# Side-chain replacements in a minibinder against an archaeal exosome protein

The target was an exosome protein from a Desulfurococcaceae archaeon, and the sequence used may represent one domain of it.

Target sequence: MANSREIKRRKVEVSHVEITAFCHATEDCSRVEYSMKNLLPEDLRLKLSPVVKQEKGYYGNPIVIMTLRVDDSPLALSIVKYVASRLEESEKRILRITSSLRYDSREKKFTMRFSKQSLFRDKFTLADTDDIVKFTIYLKNIKSQRELDEFLIENNLVA

Starting binder, a helical design of 68 residues: MRTLAERLAERLRQRRPDLPAETAEELGRRLAAFLGALRERGSRVFEVIRTPEDFERILDRAIELLDQ

This is the structural model for those sequences.
């Protein structure tokens, strides 16, 4: 007769996303920006631009840090879905078996590292090296590894 | 004598005998490279990996995700 109602759980949501890359002294930063923007749906590439900051590296060499941040939660989710649509099954399998090691539970963020060179060629290849474009998904309403797994599956980020 | 990638591939095949051998070998190589990169970056995950058994627990968890 009457259904027991569970306490409504707030669903895991994307809070915001960040795309981050270094531009080294020997690189053309417009090409790095192009690689970063290939993570965005085409209709957003002219609307969004990274913030560019110059910093000092470990030995005082100049390093340019480029950061593209999207705080609008629905827009951030659309970027996540775009990235998911571009990942091949082999990359999604790698994400599945490494997912707990890509998640920082203190900051509630899930990080993917893409080959900068592959992104320039519009190919979404996960990389384990230091010359990458970093895509970071910040989450809210997340309490457990199980909820992370559900989020990744629901958004087609893993296979 | 066996590389990490080879050990990972063997365990993947044991847990998922339905995976093609070349898929298990590819996953083993990719996971080994990923773990090596985490170690080189000084990832906090390696602050808690102090014994071979700690490493095996991480590996078993990764493989369990494939079984789901």

The site centred on the target's helical stretch from E91 to R102, where nonpolar I94, I97 and L101 lay among charged and polar neighbours. It extended to R113 on a strand and to loop residues including Y103, R106, D128 and A159. All target residues named here are numbered 91 or above, and lower numbers belong to the binder.

Every structure and every effect on binding described here came from computation, not from an experiment. Each trial was built on, and compared with, the best design so far, called the template.

## Trial 1: L27V, R30N and L35I

With the starting design as the baseline, L27V, R30N and L35I greatly lowered predicted affinity. All three lay in binder helix 2. L27 had rested against the target's R93, I94 and I97, R30 had formed a salt bridge with E91 while lying along I94, and L35 had only grazed L101.

The variant could not be placed reliably on the target, so its contacts were unknown. A short, neutral asparagine cannot keep a salt bridge, and the β-branched valine and isoleucine suit helices less well than leucine, so any of the three may have contributed. None was kept.

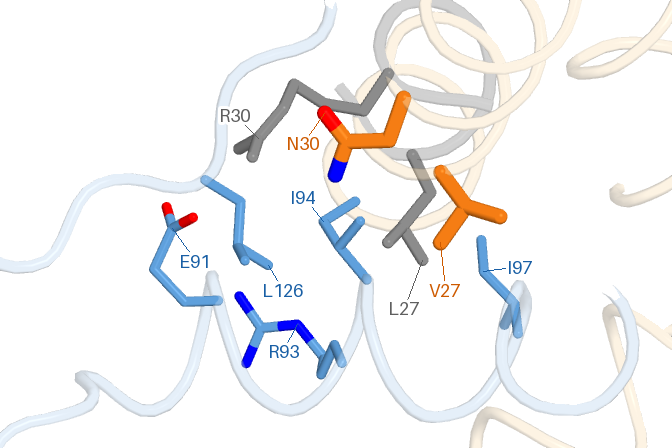
R30N and L27V, with the variant laid onto the earlier pose, showing old side chains in gray, new ones in orange and target E91, R93, I94, I97 and L126 in blue. Dashes in these pictures mark polar contacts in a single prediction; the description keeps to bonds found in a majority of the models.

## Trial 2: A33E, V45N and V48K

When A33E, V45N and V48K were made, the binder was predicted to bind better. In helix 3, N45 retained the valine's contact with target L101 and added a hydrogen bond to its backbone. V48 had lacked a steady partner, whereas K48 lay against L101 and hydrogen-bonded to the backbone of S100 and Y103. In helix 2, E33 only brushed D128, as the alanine had.

Binder I49 also came against L101, while R44 lost its salt bridge with target D104. Supplying partners for exposed target backbone probably helped, although no replacement was tested alone. All three entered the template.

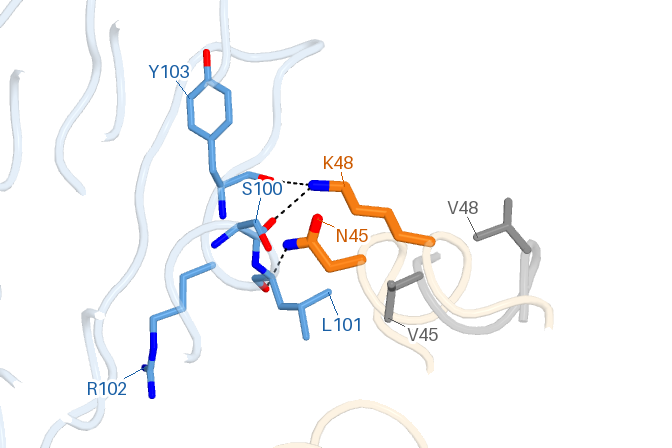
V45N and V48K with target S100, L101, R102 and Y103.

## Trial 3: L31M, E33K and L35N

What happened with L31M, E33K and L35N was that predicted binding fell steeply. In helix 2, L31 had sat against target I97, while E33 and L35 had made only glancing contact with D128 and L101, respectively. No dependable pose emerged for the variant. Polar asparagine at 35 may have unsettled the binder's own fold, but its effect could not be separated from the others. The template stood.

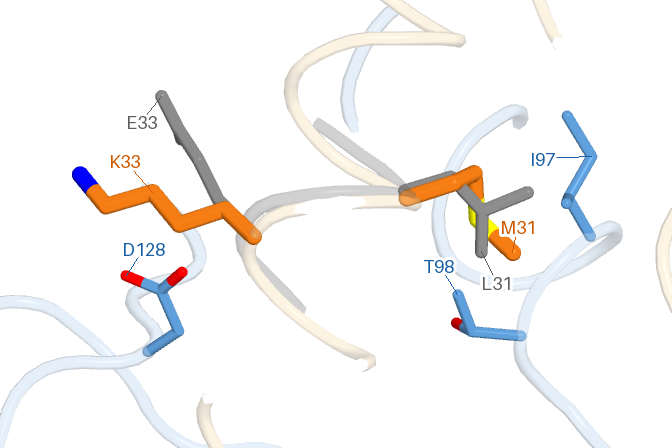
L31M and E33K with target I97, T98 and D128.

## Trial 4: E47A

Relative to the template, E47A kept predicted affinity near baseline. Neither side chain at this helix 3 position had a steady target contact. Nearby, binder R44 regained its salt bridge with D104, while K48 lost its hydrogen bond to S100 and its contact with L101. These shifts may have been minor or may have offset each other. The replacement was not kept.

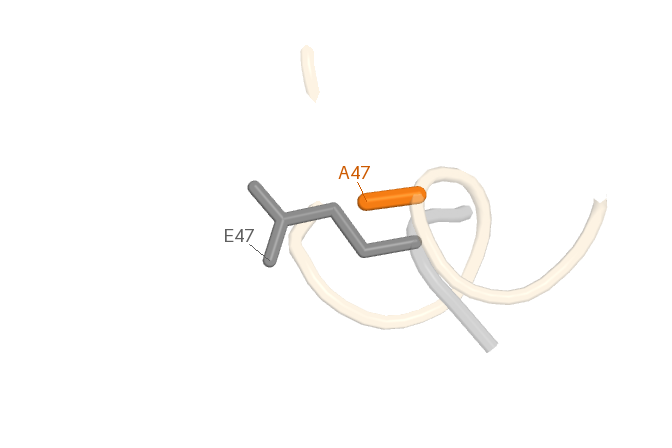
E47A, with no target residue near enough to be drawn.

## Trial 5: T23N, L31Y and R41S

With T23N, L31Y and R41S made in helix 2, the binder was expected to bind about equally well. N23 brushed target R93, where threonine had made no lasting contact. The larger Y31 kept I97 and also reached T98, and binder L66 gained contact with R93. S41 gave up the arginine's contact with target R113, which also ended a close approach between two positive charges. Together these changes brought no clear advantage, and the template was retained.

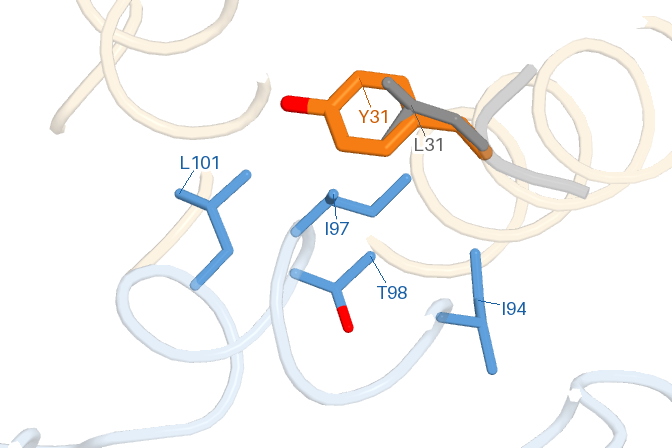
L31Y with target I94, I97, T98 and L101.

## Trial 6: A37G, D54G and L66E

The effect of A37G, D54G and L66E was that modelled binding went up. In helix 2, G37 kept only a trace of the alanine's contact with target D128. In helix 4, position 54 had no steady partner before or after, and E66 lost the leucine's contact with R96.

The new contacts arose elsewhere: binder R61 met I97 and L65 met R93, although L31 left I97. Helix 4 may have settled differently against the target, but the contacts of the replaced residues did not explain the gain. All three replacements were carried forward.

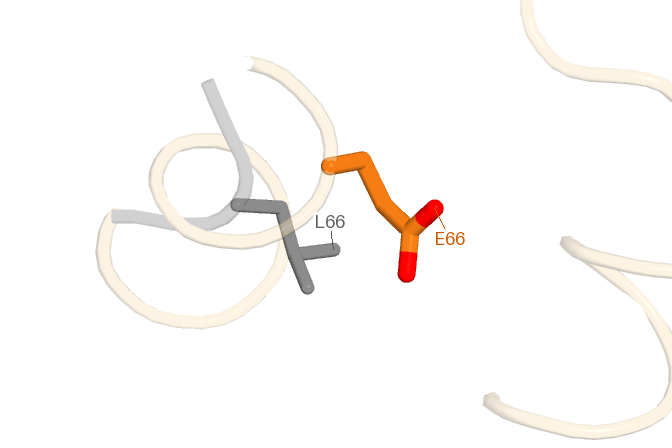
L66E, with the old binder laid onto the new pose and no target residue near enough to be drawn.

## Trial 7: L65V

Against the updated template, L65V greatly raised predicted affinity. Leucine and valine at this helix 4 position both nestled against target R93, R96 and I97, so the partners alone did not explain the size of the effect. Elsewhere, binder Q68 gained a hydrogen bond to R96, and E33 drew close to the similarly charged D128. One reading was that the shorter nonpolar side chain let the end of the binder fit more closely. V65 joined the template.

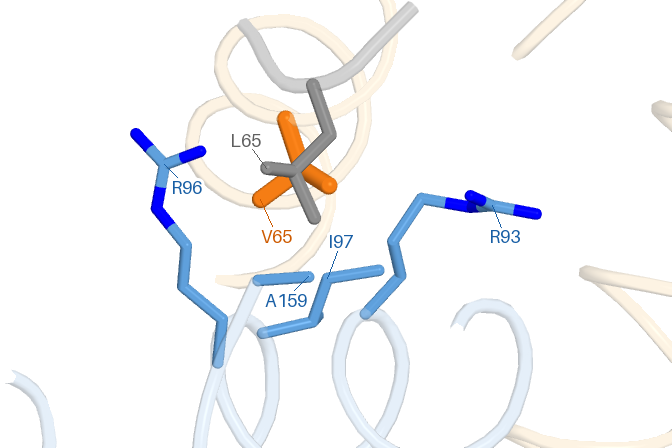
L65V with target R93, R96, I97 and A159.

## Trial 8: L27F, R61V and A62I

Once L27F, R61V and A62I were made, the binder was predicted to bind far worse. In helix 4, R61 had hydrogen-bonded to the backbone of target R96 and leaned on I97, despite lying near the positive charge of R96. V61 held neither contact. I62 touched I97 as the alanine had, and F27 in helix 2 pressed on I94, where leucine had skimmed I94 and I97.

Losing the arginine's reach was a plausible cause, as was extra bulk at 27 and 62. The set was dropped.

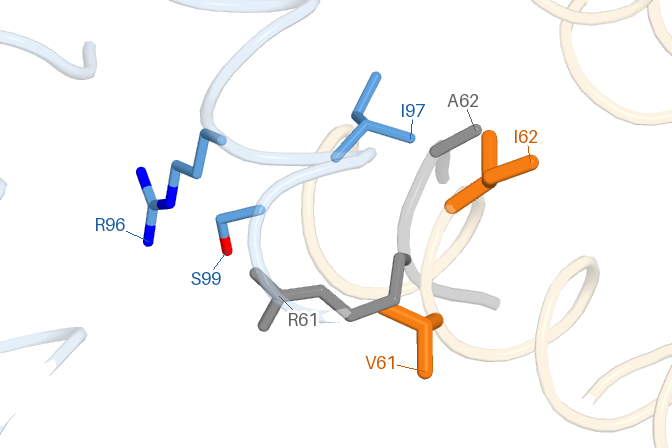
R61V and A62I with target R96, I97 and S99.

## Trial 9: R30K, L38A and E64P

What followed R30K, L38A and E64P was a large drop in computed binding. In helix 2, K30 preserved both the salt bridge with target E91 and the contact with I94, but A38 no longer reached L101. P64 grazed R96, as the glutamate had. Binder E33 lost its contacts with D128, while L27 settled against R93 and I94.

Uncovering L101 and putting a proline, which lacks a backbone amide hydrogen, into helix 4 seemed the likelier causes, though neither was isolated. The template was unchanged.

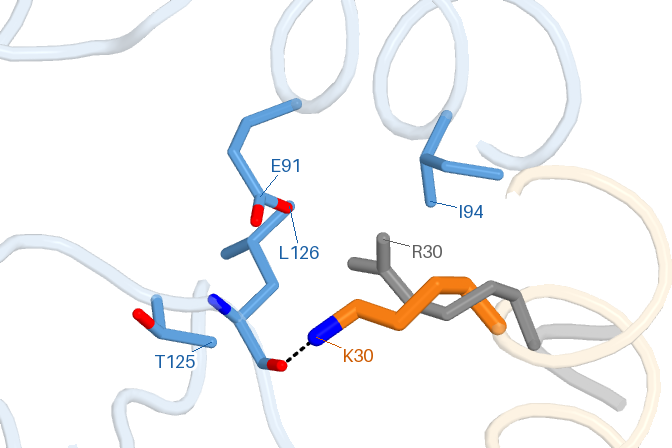
R30K with target E91, I94, T125 and L126.

## Trial 10: L31M, R41V and E64K

Compared with the template, L31M, R41V and E64K sharply lowered predicted affinity. M31 kept the contact with target I97. R41 had lain against R113 and formed a salt bridge with D128, whereas V41 merely skimmed R113. K64 lost a faint contact with R96. In addition, binder E33 no longer rested on D128, and R61 moved away from I97 and the charge of R96.

Serine at 41 had been tolerated in trial 5, on an earlier template, so losing that arginine was not a sure explanation. The disturbance in helix 4 may also have mattered. Nothing was carried forward.

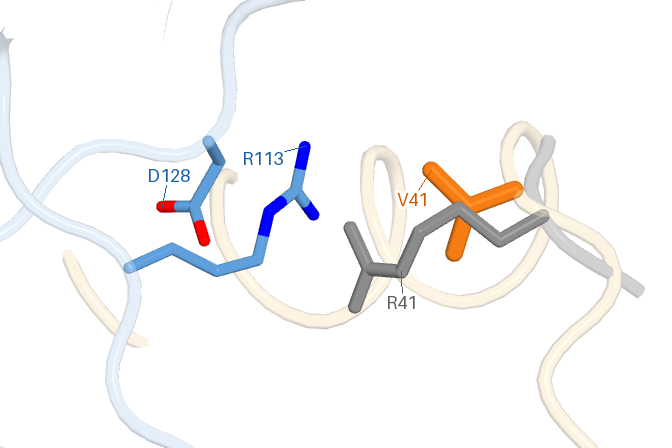
R41V with target R113 and D128.

## Trial 11: E33R, F34D and V65L

When E33R, F34D and V65L were introduced, the binder was expected to bind much worse. E33 had hydrogen-bonded to the backbone of target D128, and its helix 2 neighbour F34 had spanned T98, L101, R102 and D128. The variant's placement was too uncertain for new contacts to be read. V65L reversed the large gain of trial 7, and an aspartate at 34 would probably sit poorly between nonpolar L101 and acidic D128. The template remained.

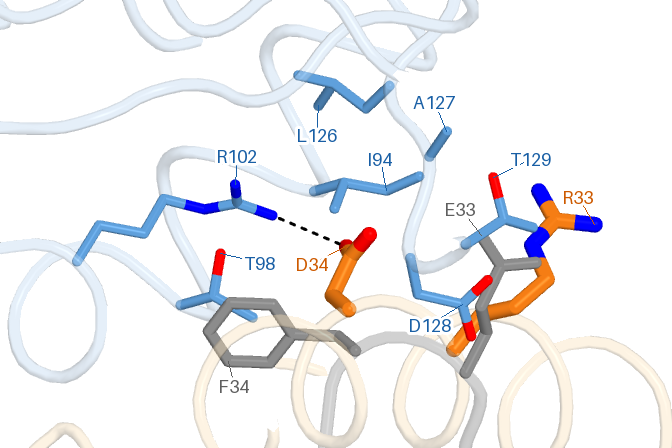
F34D and E33R with target I94, T98, R102, L126, A127, D128 and T129.

## Trial 12: R11E

With R11E, predicted binding more or less stayed put. Position 11 lay in helix 1, and neither residue engaged the target, which was probably why a full charge reversal mattered so little. The template kept R11.

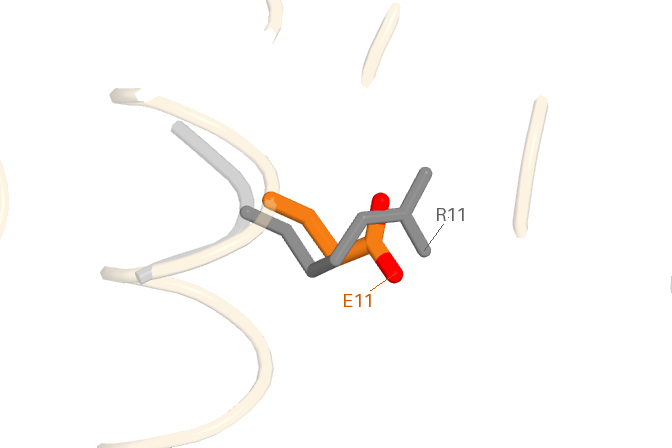
R11E, with no target residue within drawing range.

## Trial 13: F34W, R61L and Q68S

With the template as the baseline, F34W, R61L and Q68S greatly lowered computed affinity. W34 kept target T98, L101 and D128 but lost R102, and binder L38 came away from L101, perhaps displaced by the larger ring. L61 still touched I97 but lost the hydrogen bond to the R96 backbone. At the binder's C-terminus, S68 lost the glutamine's hydrogen bonds to R96 and the backbone of A159. Any of these losses could have contributed, and the set was discarded.

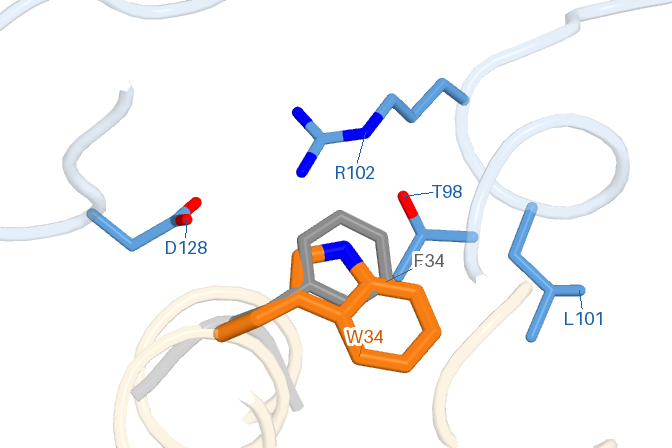
F34W with target T98, L101, R102 and D128.

## Trial 14: R30M, I49R and V65Q

With R30M, I49R and V65Q in place, the binder was predicted to bind far less well. M30 stayed against target I94 but had no charge to pair with E91. R49 in helix 3 lost L101, and Q65 lost R93, R96 and I97. Binder E33, R44 and K48 also slipped off D128, R106 and L101, respectively. Removing a salt bridge while making two nonpolar contact residues polar probably weakened several parts of the interface at once. The template stood.

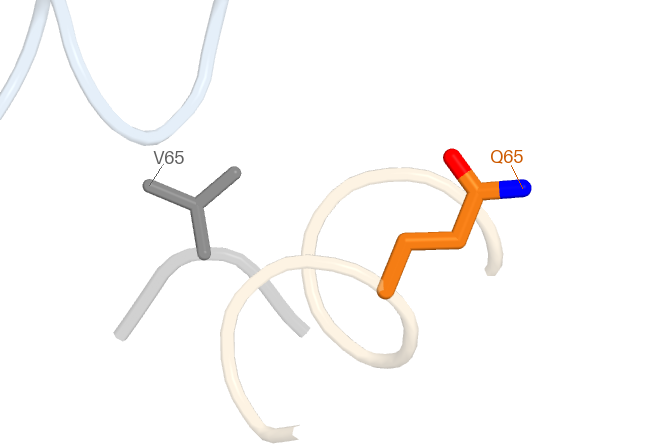
V65Q, with the old binder laid onto the new pose and no target residue close enough to appear.

## Trial 15: F34V

What happened with F34V was that modelled binding held about level. Valine kept only target T98, giving up L101, R102 and D128, while binder K48 gained a hydrogen bond to the Y103 backbone. The ring's broad contact apparently counted for less than its extent suggested, or the new bond made up for it. F34 stayed in the template.

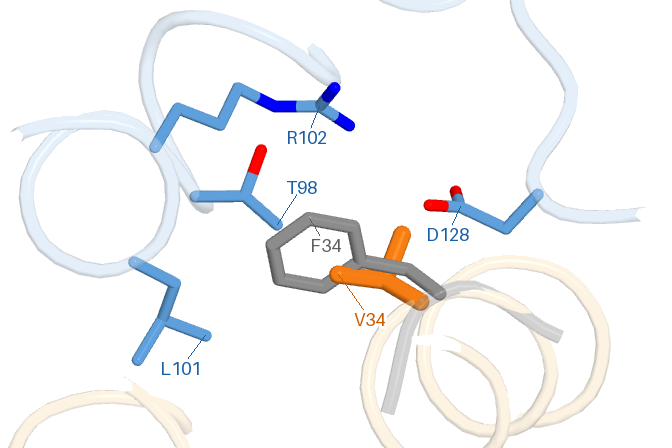
F34V with target T98, L101, R102 and D128.

## Trial 16: R30F

Relative to the template, R30F lowered predicted affinity. Phenylalanine kept target I94 and added I97 and T98, but gave up the salt bridge with E91. Binder E33 and R41 lost their bonds to D128, and E40 approached the target's similarly charged D130, while K48 and R61 gained hydrogen bonds to the Y103 backbone and S99, respectively. Wider nonpolar contact seemed a poor exchange for the lost charge pairing. R30 was retained.

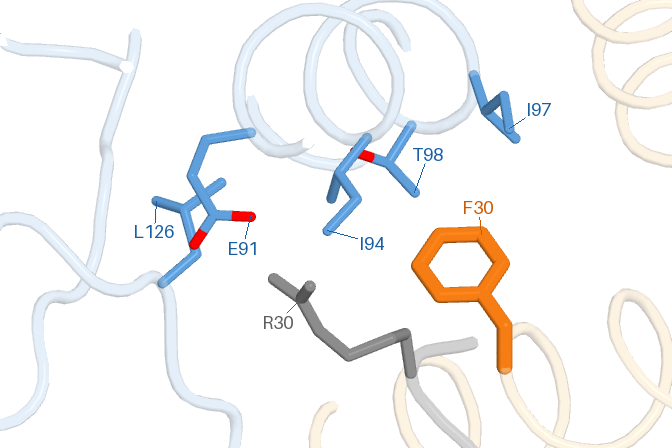
R30F with target E91, I94, I97, T98 and L126.

## Trial 17: E33G

When E33G was made, the binder was expected to bind about as well as the template. Glycine only brushed target D128, losing the hydrogen bond to its backbone but also removing a close pair of negative charges. Binder F34 exchanged its packing against D128 for a backbone hydrogen bond, R41 lost its salt bridge there, and R61 gained one with target D149. The contacts around D128 thus appeared exchangeable. The replacement was not adopted.

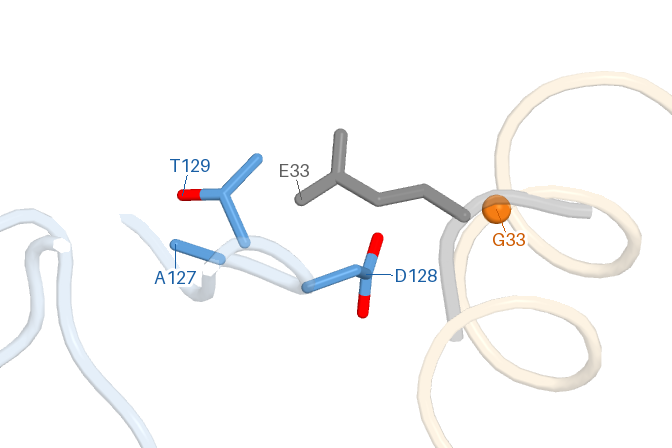
E33G with target A127, D128 and T129.

## Trial 18: Q68L

The result of Q68L was that predicted binding went down. The terminal glutamine had hydrogen-bonded to target R96 and the backbone of A159. Leucine's side chain can form neither bond and found no steady contact in their place, which suggested that the polar amide was useful here. Q68 was kept.

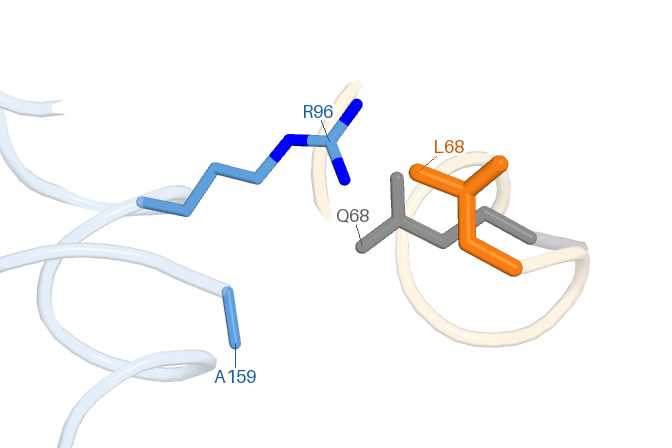
Q68L with target R96 and A159.

## The resulting design and the target's preferences

The best design was that of trial 7, carrying A33E, A37G, V45N, V48K, D54G, L65V and L66E. It was predicted to bind far better than the starting design, and its interface was modelled with confidence.

Final sequence: MRTLAERLAERLRQRRPDLPAETAEELGRRLAEFLGGLRERGSRNFEKIRTPEGFERILDRAIEVEDQ

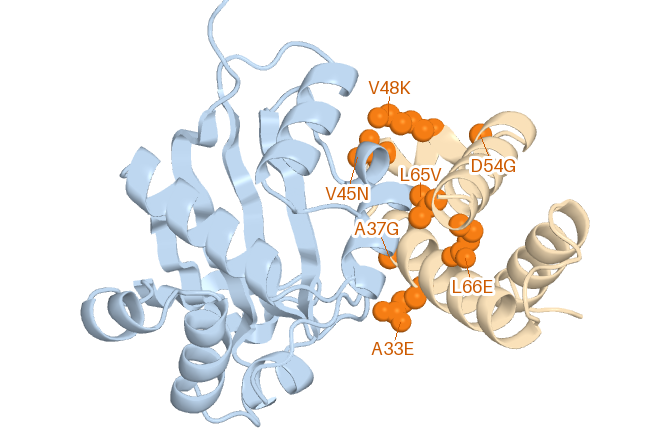
The whole final complex, with the target in pale blue, the binder in pale orange and side chains that differ from the start as orange spheres.

The predictions favored nonpolar cover over the target's helical stretch, with binder L31, A62 and V65 on I97, and L38, I49 and I58 on L101. The clearest single preference was for compact valine over leucine at 65.

Around that centre they favored well-placed polar side chains. Single replacements supported R30, paired with target E91, and Q68, bonded to R96 and A159. Grouped replacements gave less direct support to N45 and K48 beside the target's L101 and Y103, and to R61 at the R96 backbone. Binder positions 11, 33 and 47 each tolerated a replacement, and 34 accepted a smaller nonpolar residue.

The predictions argued against nonpolar replacements at 30 and 68. With less certainty, because these changes came in groups, they also disfavored replacing L35, shortening L38 or R61, an acidic or larger residue at 34, polar residues at 49 and 65, and proline within helix 4.